# Fitting a minibinder to the strands of a DUF5666 protein

How can helices grip a surface built largely from β-strands? On this DUF5666 domain-containing protein, the site mixes valine and isoleucine with polar side chains and backbone groups. A binder has to cover the greasy patches while compensating any polar groups that it takes away from water. All structures and binding outcomes here are computed predictions, and none comes from an assay.

Target sequence: MAFALAGFGPIGGQSAAGNLPAQYVYTSTDANSAIDASGYFNEVSGTLNVGDIIQVHGATGGTRTVTNHVVVSNASGVVDVSDGTVVAVVTDSD

Starting minibinder, 63 residues: SSDNMPFTLEWAEKVGRQLKQNVKQYGNREAAYEFLEKIRKHAGDKQKEADAVVDRARRIIES

This is the structural model for those sequences.
């Protein structure tokens, strides 16, 4: 597993309910399909709740692909997210 | 339990605003609708609540 905590953070900075389920961004050189594999986000299972939204910016070393995911289960320390819904394929990296 | 989606209108508004911003930034409204349908599909026995969340979020995206 290649999850990197440095790429994980809340969207919009601090919300009014800072420790409640929120919306997150995750950025990684990993492919979006690797990032949505079961257990990829296990290191943050204590932070994530079912229904949280994660916007993934994957494959950042190549053609960055933006996908949206919802946390569909978080049980026994194992996080599952929905298959990614492609929002954008970013071809202009400048 | 933590395995239940929090289908509230407050969450619908948060989701709708985020998706509206995604549409503004990336120009892909169909991705926003596809994502909302994915949320609806994970409703389990909470389909009525999920329908309400999706309907509210769609109205926000379209406003």
């Amino acid at each position: 597993m290649a999850f990197a905590l440095a790429g994980f953070g809340p969207i919009g900075g601090q919300s009014a309910a800072g420790n409640l389920p929120a919306q997150y961004v995750y950025t990684s050189t990993d492919a979006n399909s690797a990032i949505d594999a079961s257990g990829y986000f296990n290191e943050v299972s204590g932070t994530l709740n079912v229904g949280d939204i994660i916007q993934v910016h994957g494959a950042t070393g190549g053609t960055r692909t933006v996908t949206n995911h919802v946390v569909v289960s978080n049980a026994s320390g194992v996080v599952d997210v929905s298959d990614g819904t492609v929002v954008a394929v970013v071809t202009d990296s400048d | 339990s933590s395995d239940n989606m929090p289908f509230t209108l407050e969450w619908a508004e948060k989701v709708g605003r985020q998706l509206k911003q995604n549409v503004k930034q990336y120009g892909n409204r169909e991705a926003a609708y596809e994502f909302l349908e994915k949320i609806r599909k994970h409703a389990g026995d909470k389909q009525k609540e999920a329908d309400a969340v999706v309907d509210r979020a769609r109205r926000i995206i379209e406003s």

Each round makes one or more swaps in the best binder so far, called the parent, and is judged against it.

## 1. W11Y

What happens when Trp11, in helix 1, becomes tyrosine?

The variant is predicted to bind far worse. Trp11 rests against target Pro21, whereas the tyrosine variant cannot be placed reliably. Aromatic faces pair well with proline, and this parent may depend on the larger ring.

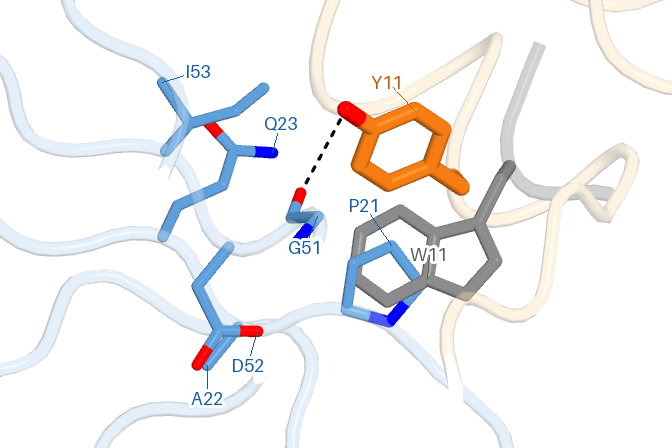
W11Y near target Pro21 and Gly51, with the old side chain gray, the new one orange and target residues blue. These views use one predicted model apiece and draw its polar contacts as dashes; some don't hold up in repeat predictions, and the text doesn't count them.

## 2. W11Y and Y26H

What if the same swap is joined by histidine in place of Tyr26, further along helix 1?

The calculation strongly disfavors the pair. Tyr26 covers a nonpolar patch of target Val66, Val87 and Ala88, which a smaller, more polar ring might suit less well. No dependable pose emerges, and since W11Y was damaging alone, histidine's share is unknown.

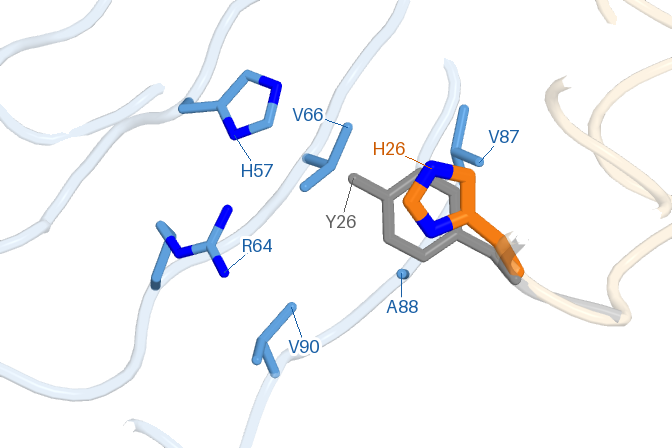
Y26H overlaid on the parent's pose, near target Val66, Val87 and Ala88.

## 3. K14M and E34Q

How does the binder respond to neutralizing Lys14 in helix 1 and Glu34 in helix 2?

These swaps are expected to reduce affinity sharply. Lys14 only grazes target Pro21 and Gln23, while Glu34 lies against target Thr85. The variant's placement is uncertain, and such modest contacts do not explain so large a loss.

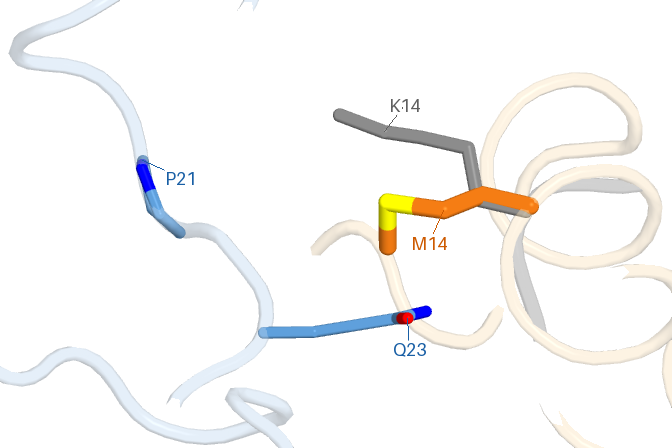
K14M overlaid on the parent's pose, beside target Pro21 and Gln23.

## 4. E34F and F35I

Suppose helix 2 gains phenylalanine at position 34 while Phe35 becomes isoleucine. What follows?

Much worse binding is predicted. Phe35 sits across target Ile53, Asn68, His69, Val70 and Thr85, and the variant finds no convincing fit. Branched isoleucine may be unable to cover what a flat ring does, although the two swaps cannot be separated.

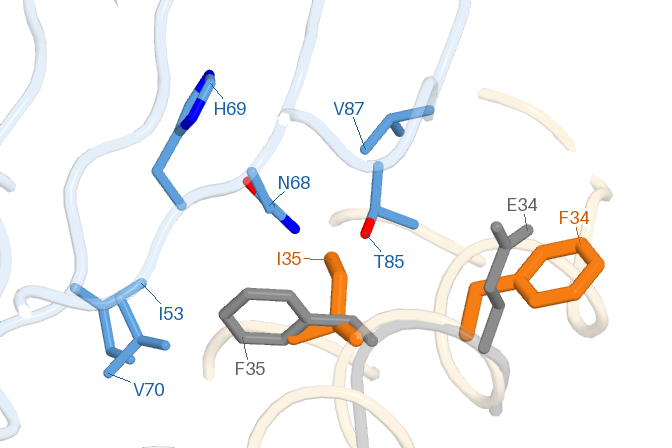
E34F and F35I overlaid on the parent's pose, near target Ile53, Val70 and Thr85.

## 5. E34L and F35E

What about leucine and glutamate at those same positions?

This pair is also heavily disfavored by the calculation, with no trustworthy pose. In the parent's arrangement, Glu35 would bring a charge up to target Ile53 and Val70, probably at a high cost in lost hydration. Leucine's own effect is unresolved.

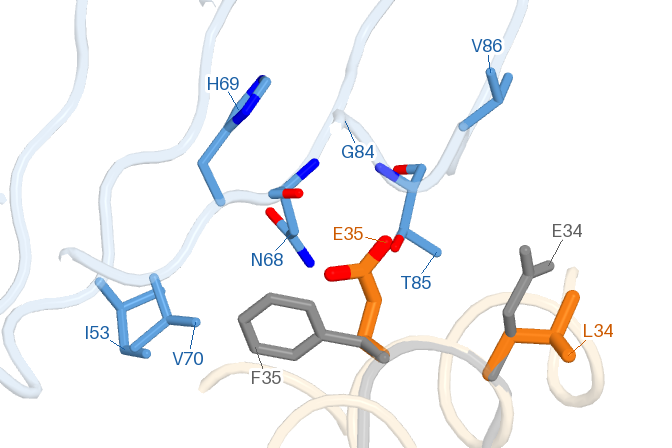
E34L and F35E overlaid on the parent's pose, near target Ile53, Val70 and Thr85.

## 6. K14R and Q18F

What comes of giving helix 1 arginine at position 14 and phenylalanine at 18?

The variant is predicted to bind better and becomes the parent. Gln18 leaned on target Gln23 alone, but Phe18 also reaches target Ile11, Ile53 and Asn68. Where Lys14 made only glancing contact, Arg14 hydrogen-bonds to the backbone of target Pro21 and, through its own backbone, to target Gln23. Broader nonpolar burial, the new hydrogen bonds or both could account for the gain.

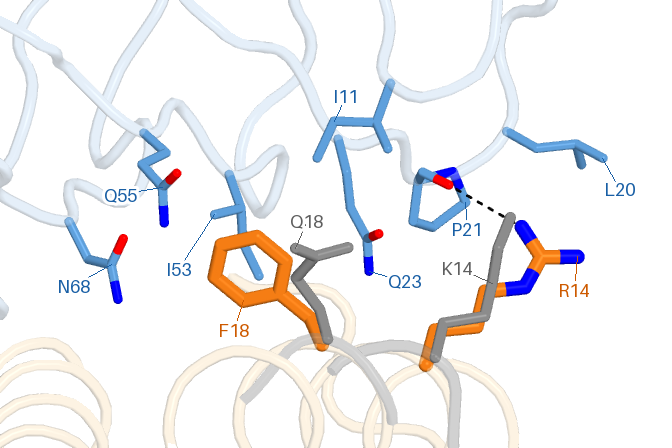
K14R and Q18F among target Ile11, Pro21, Gln23, Ile53 and Asn68.

## 7. M5G and F18S

How does the design fare with glycine for Met5, in the N-terminal loop, and serine for Phe18?

The swaps are expected to reduce affinity greatly. Met5 had covered target Val50 and Gly51, and Phe18 the patch around target Ile53. With both side chains cut back, the binder has no well-defined position, plausibly because so much hydrophobic surface is gone.

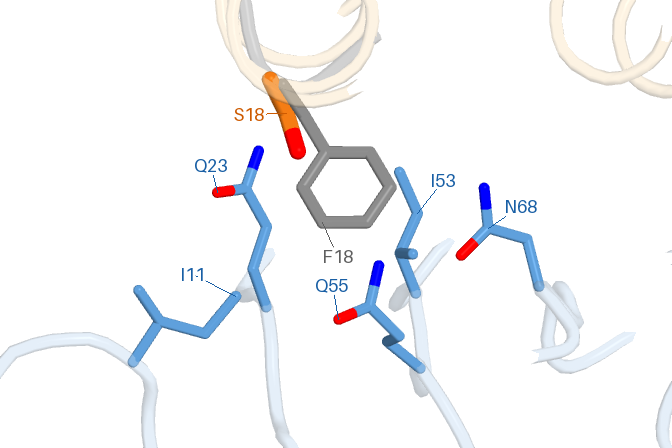
F18S overlaid on the parent's pose, near target Ile11, Gln23, Ile53 and Asn68.

## 8. W11N and Y26Q

What is the effect of exchanging two helix 1 rings for amides?

The variant is predicted to bind much worse. In this parent, Trp11 lies on target Pro21 and Gly51 and hydrogen-bonds to the latter's backbone, while Tyr26 covers the patch around target Val87. The variant cannot be docked with confidence. Amides can form hydrogen bonds, but they probably cannot replace the packing of the rings.

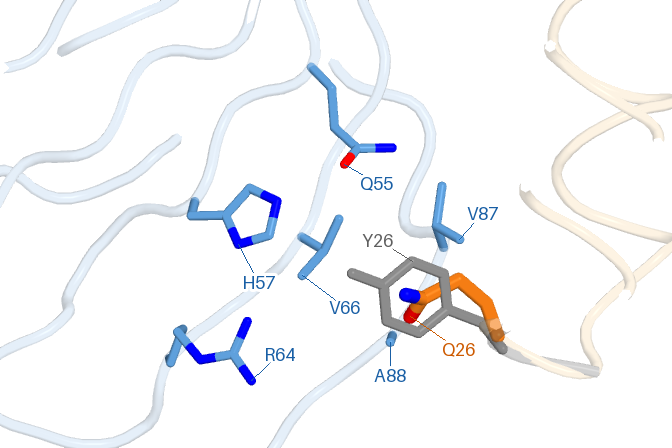
Y26Q overlaid on the parent's pose, near target Val66, Val87 and Ala88.

## 9. K38L

What happens when leucine replaces Lys38 in helix 2?

The swap is expected to enhance affinity, and it is carried forward. Lys38 hydrogen-bonded to target Thr85 and to the backbone of target Asp83 and Gly84. Leu38 instead nestles against target Ser82 and Asp83. Lysine's bonds may have barely repaid the cost of dehydrating and ordering a long, charged side chain, while leucine packs more cheaply and suits a helix.

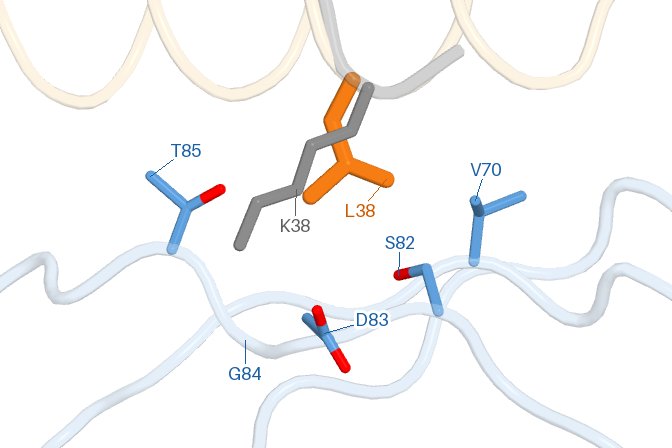
K38L beside target Ser82, Asp83, Gly84 and Thr85.

## 10. F35Q

How does glutamine perform at position 35, with nothing else changed?

The calculation strongly disfavors it. Gln35 still touches target Asn68 and Thr85, and even hydrogen-bonds to the threonine, but it loses the ring's contacts with target Ile53, His69 and Val70. Here an added hydrogen bond seems a poor trade for broad packing.

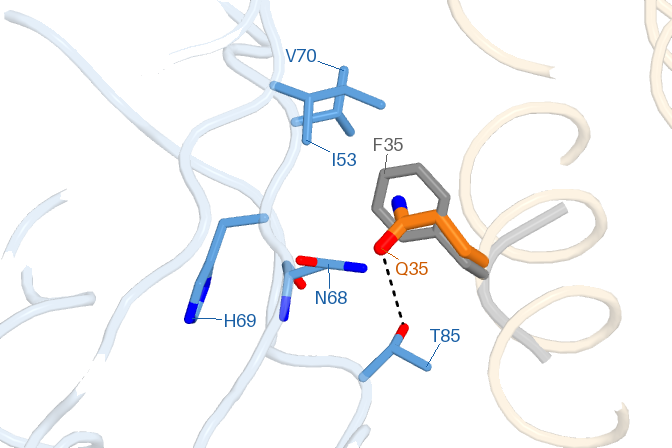
F35Q among target Ile53, Asn68, His69, Val70 and Thr85.

## 11. F7L and W11Y

What if leucine replaces Phe7 in the N-terminal loop while Trp11 becomes tyrosine?

The pair is favored by the calculation, and both swaps join the parent. Tyr11 keeps tryptophan's packing on target Pro21 and Gly51, along with the hydrogen bond to the glycine's backbone. Position 7 has no lasting contact with the target before or after.

Elsewhere, binder Met5 reaches target Val70, binder Arg14 settles on target Pro21, and binder Asn28 bonds to the backbone of target Val86. Binder Val15 and Leu38 let go of target Ile53 and Ser82, respectively. The contrast with round 1 suggests that W11Y depends on its surroundings, whether F7L or the swaps retained earlier.

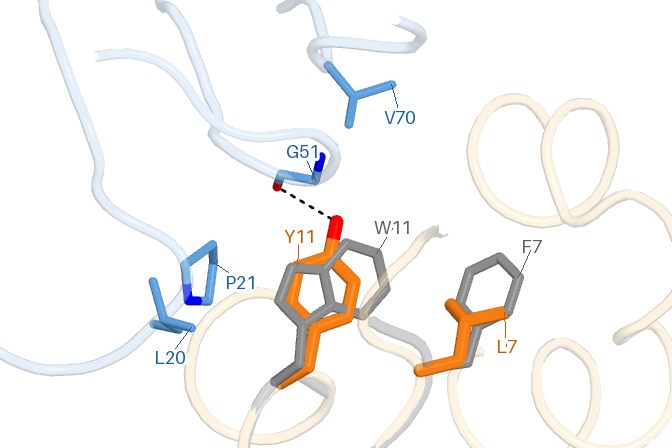
F7L and W11Y with target Leu20, Pro21, Gly51 and Val70.

## 12. M5H and E34D

What results from histidine at loop position 5 and a shorter acid at 34 in helix 2?

The variant is predicted to bind worse. His5 keeps target Val50 and Gly51 but misses Val70, and Asp34 scarcely reaches target Thr85. Binder Asn4 gains contact with target Val50, while binder Pro6 leaves target Gly51. Reduced reach at either swapped position could be responsible.

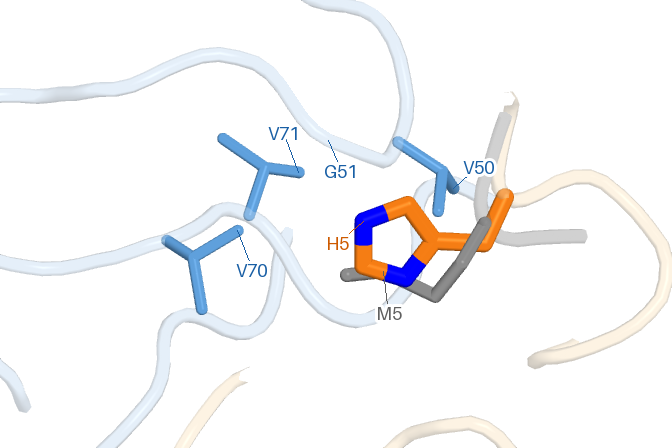
M5H beside target Val50, Gly51 and Val70.

## 13. A31I and E34K

How does helix 2 respond to more bulk at position 31 and a reversed charge at 34?

Together they are expected to reduce affinity. Ile31 adds target Thr85 to alanine's contact with target Val87, but Lys34 only brushes that threonine. Binder Asn28 loses its bonds to the backbone of target Val86 and Val87, and binder Met5 slips off target Gly51. The added bulk may hold the Asn28 loop away from the strand.

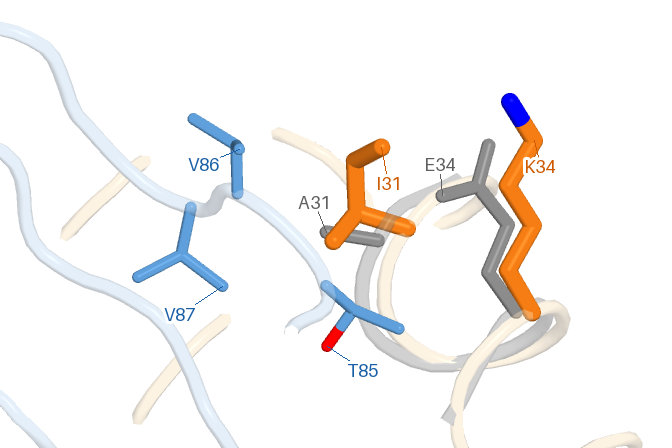
A31I and E34K alongside target Thr85, Val86 and Val87.

## 14. L19A and H42Y

What if Leu19 in helix 1 shrinks to alanine while His42 in helix 2 grows to tyrosine?

The calculation disfavors the combination. Tyr42 keeps target Val72 and adds Ser82, while Ala19 gives up a faint contact with target Asn68. Binder Leu38 gains target Val70 and Ser82, yet binder Asn28, Ala31 and Phe35 lose target Val86, Val87 and Val70, respectively. Packing at one end of helix 2 appears to come at the expense of the other.

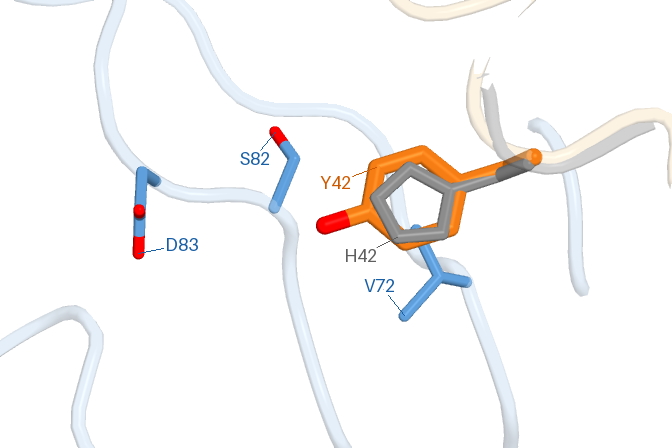
H42Y near target Val72, Ser82 and Asp83.

## 15. Y26N and N28T

What do asparagine at position 26 and threonine at 28, in the loop between the helices, bring about?

Far worse binding is predicted. Asn26 merely skims target Val87 and Ala88, and Thr28 lacks asparagine's bonds to the target backbone. Binder Asn22 picks up target Val87, but binder Ala31 loses it, and binder Arg14 comes off target Pro21. The likely cause is the loss of nonpolar cover, backbone hydrogen bonds or both.

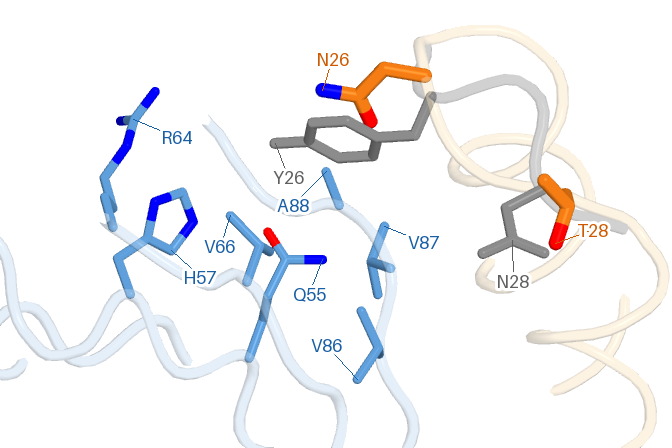
Y26N and N28T near target Val66, Val86, Val87 and Ala88.

## 16. S1P and L19V

What is the effect of proline at the N-terminus together with valine at position 19?

These swaps are expected to reduce affinity substantially. Ser1 lightly touched target Leu48, Asn49 and Asn74, as Leu19 did target Asn68. Neither replacement holds a contact, and binder Leu38 loses target Thr85. These small changes hardly explain the result. Leu19 may support the binder's own fold, which would also fit round 14.

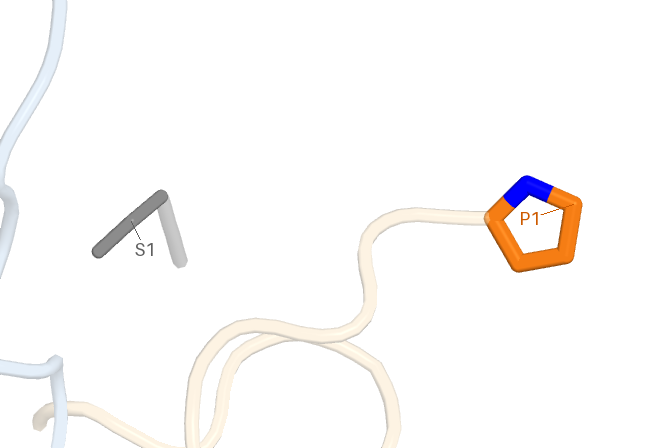
S1P with the parent overlaid on the new pose and no target residue close enough to draw.

## 17. Y11R and R14V

How does helix 1 fare with arginine at position 11 and valine at 14?

The variant is predicted to bind worse. Arg11 retains target Pro21 but loses both packing and hydrogen bonding at target Gly51. Val14 lies against target Leu20, Pro21 and Gln23, without arginine's bond to the Leu20 backbone. The missing hydrogen bonds offer a plausible explanation.

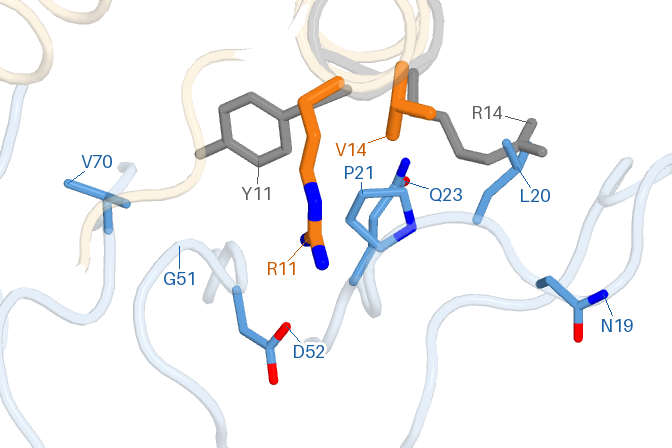
Y11R and R14V among target Leu20, Pro21, Gln23 and Gly51.

## 18. F35R

What happens when arginine alone replaces Phe35?

The swap is strongly disfavored by the calculation. Phe35 lay on target Ile53, Asn68, His69 and Val70, and the variant has no credible bound arrangement. Arginine is large and has a flat tip, but its charge probably makes it ill suited to burial here.

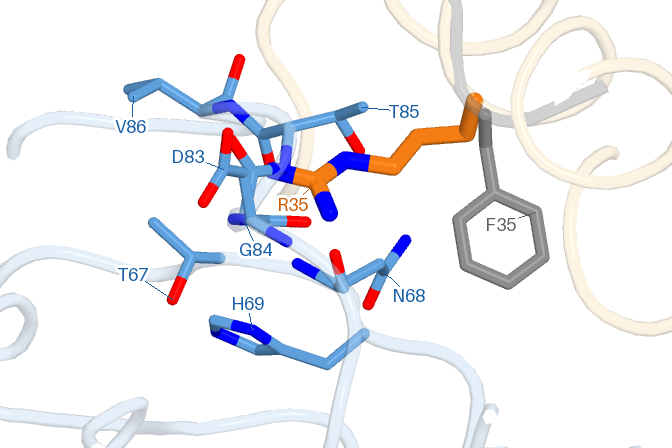
F35R overlaid on the parent's pose, near target Asn68, His69, Asp83 and Thr85.

## What this target wants from a binder

The best design comes from round 11. It carries F7L, W11Y, K14R, Q18F and K38L, has a confidently modelled interface, and is predicted to bind far better than the start.

Final sequence: SSDNMPLTLEYAERVGRFLKQNVKQYGNREAAYEFLELIRKHAGDKQKEADAVVDRARRIIES

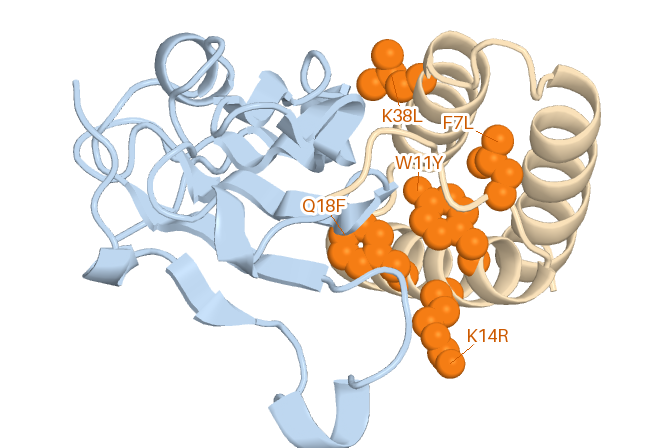
The final complex, with the target pale blue, the binder pale orange and side chains that differ from the start as orange spheres.

The predictions favor aromatic rings laid over the target's nonpolar patches. The clearest case is binder Phe35, on target Ile53, Asn68, His69 and Val70, where glutamine and arginine are each very costly. Binder Phe18 shares target Ile53, and binder Tyr26 covers target Val66, Val87 and Ala88, though support for both comes from paired swaps. Binder position 11 suits a ring that can lie on target Pro21 and bond to target Gly51, with tyrosine's success depending on context.

Around these rings, the favored design has polar side chains that reach the target backbone: binder Arg14 to target Leu20, and binder Asn28 to target Val86 and Val87. Binder Asn22 also bonds to target Gln55 and Asn68, but was never varied. Leucine is preferred to lysine at binder position 38.

The calculations argue against replacing the interface rings with small polar or charged residues. They also suggest keeping binder Met5, Leu19, Ala31, Glu34 and His42, although none was changed alone. A new contact is best judged by what it displaces elsewhere on the interface.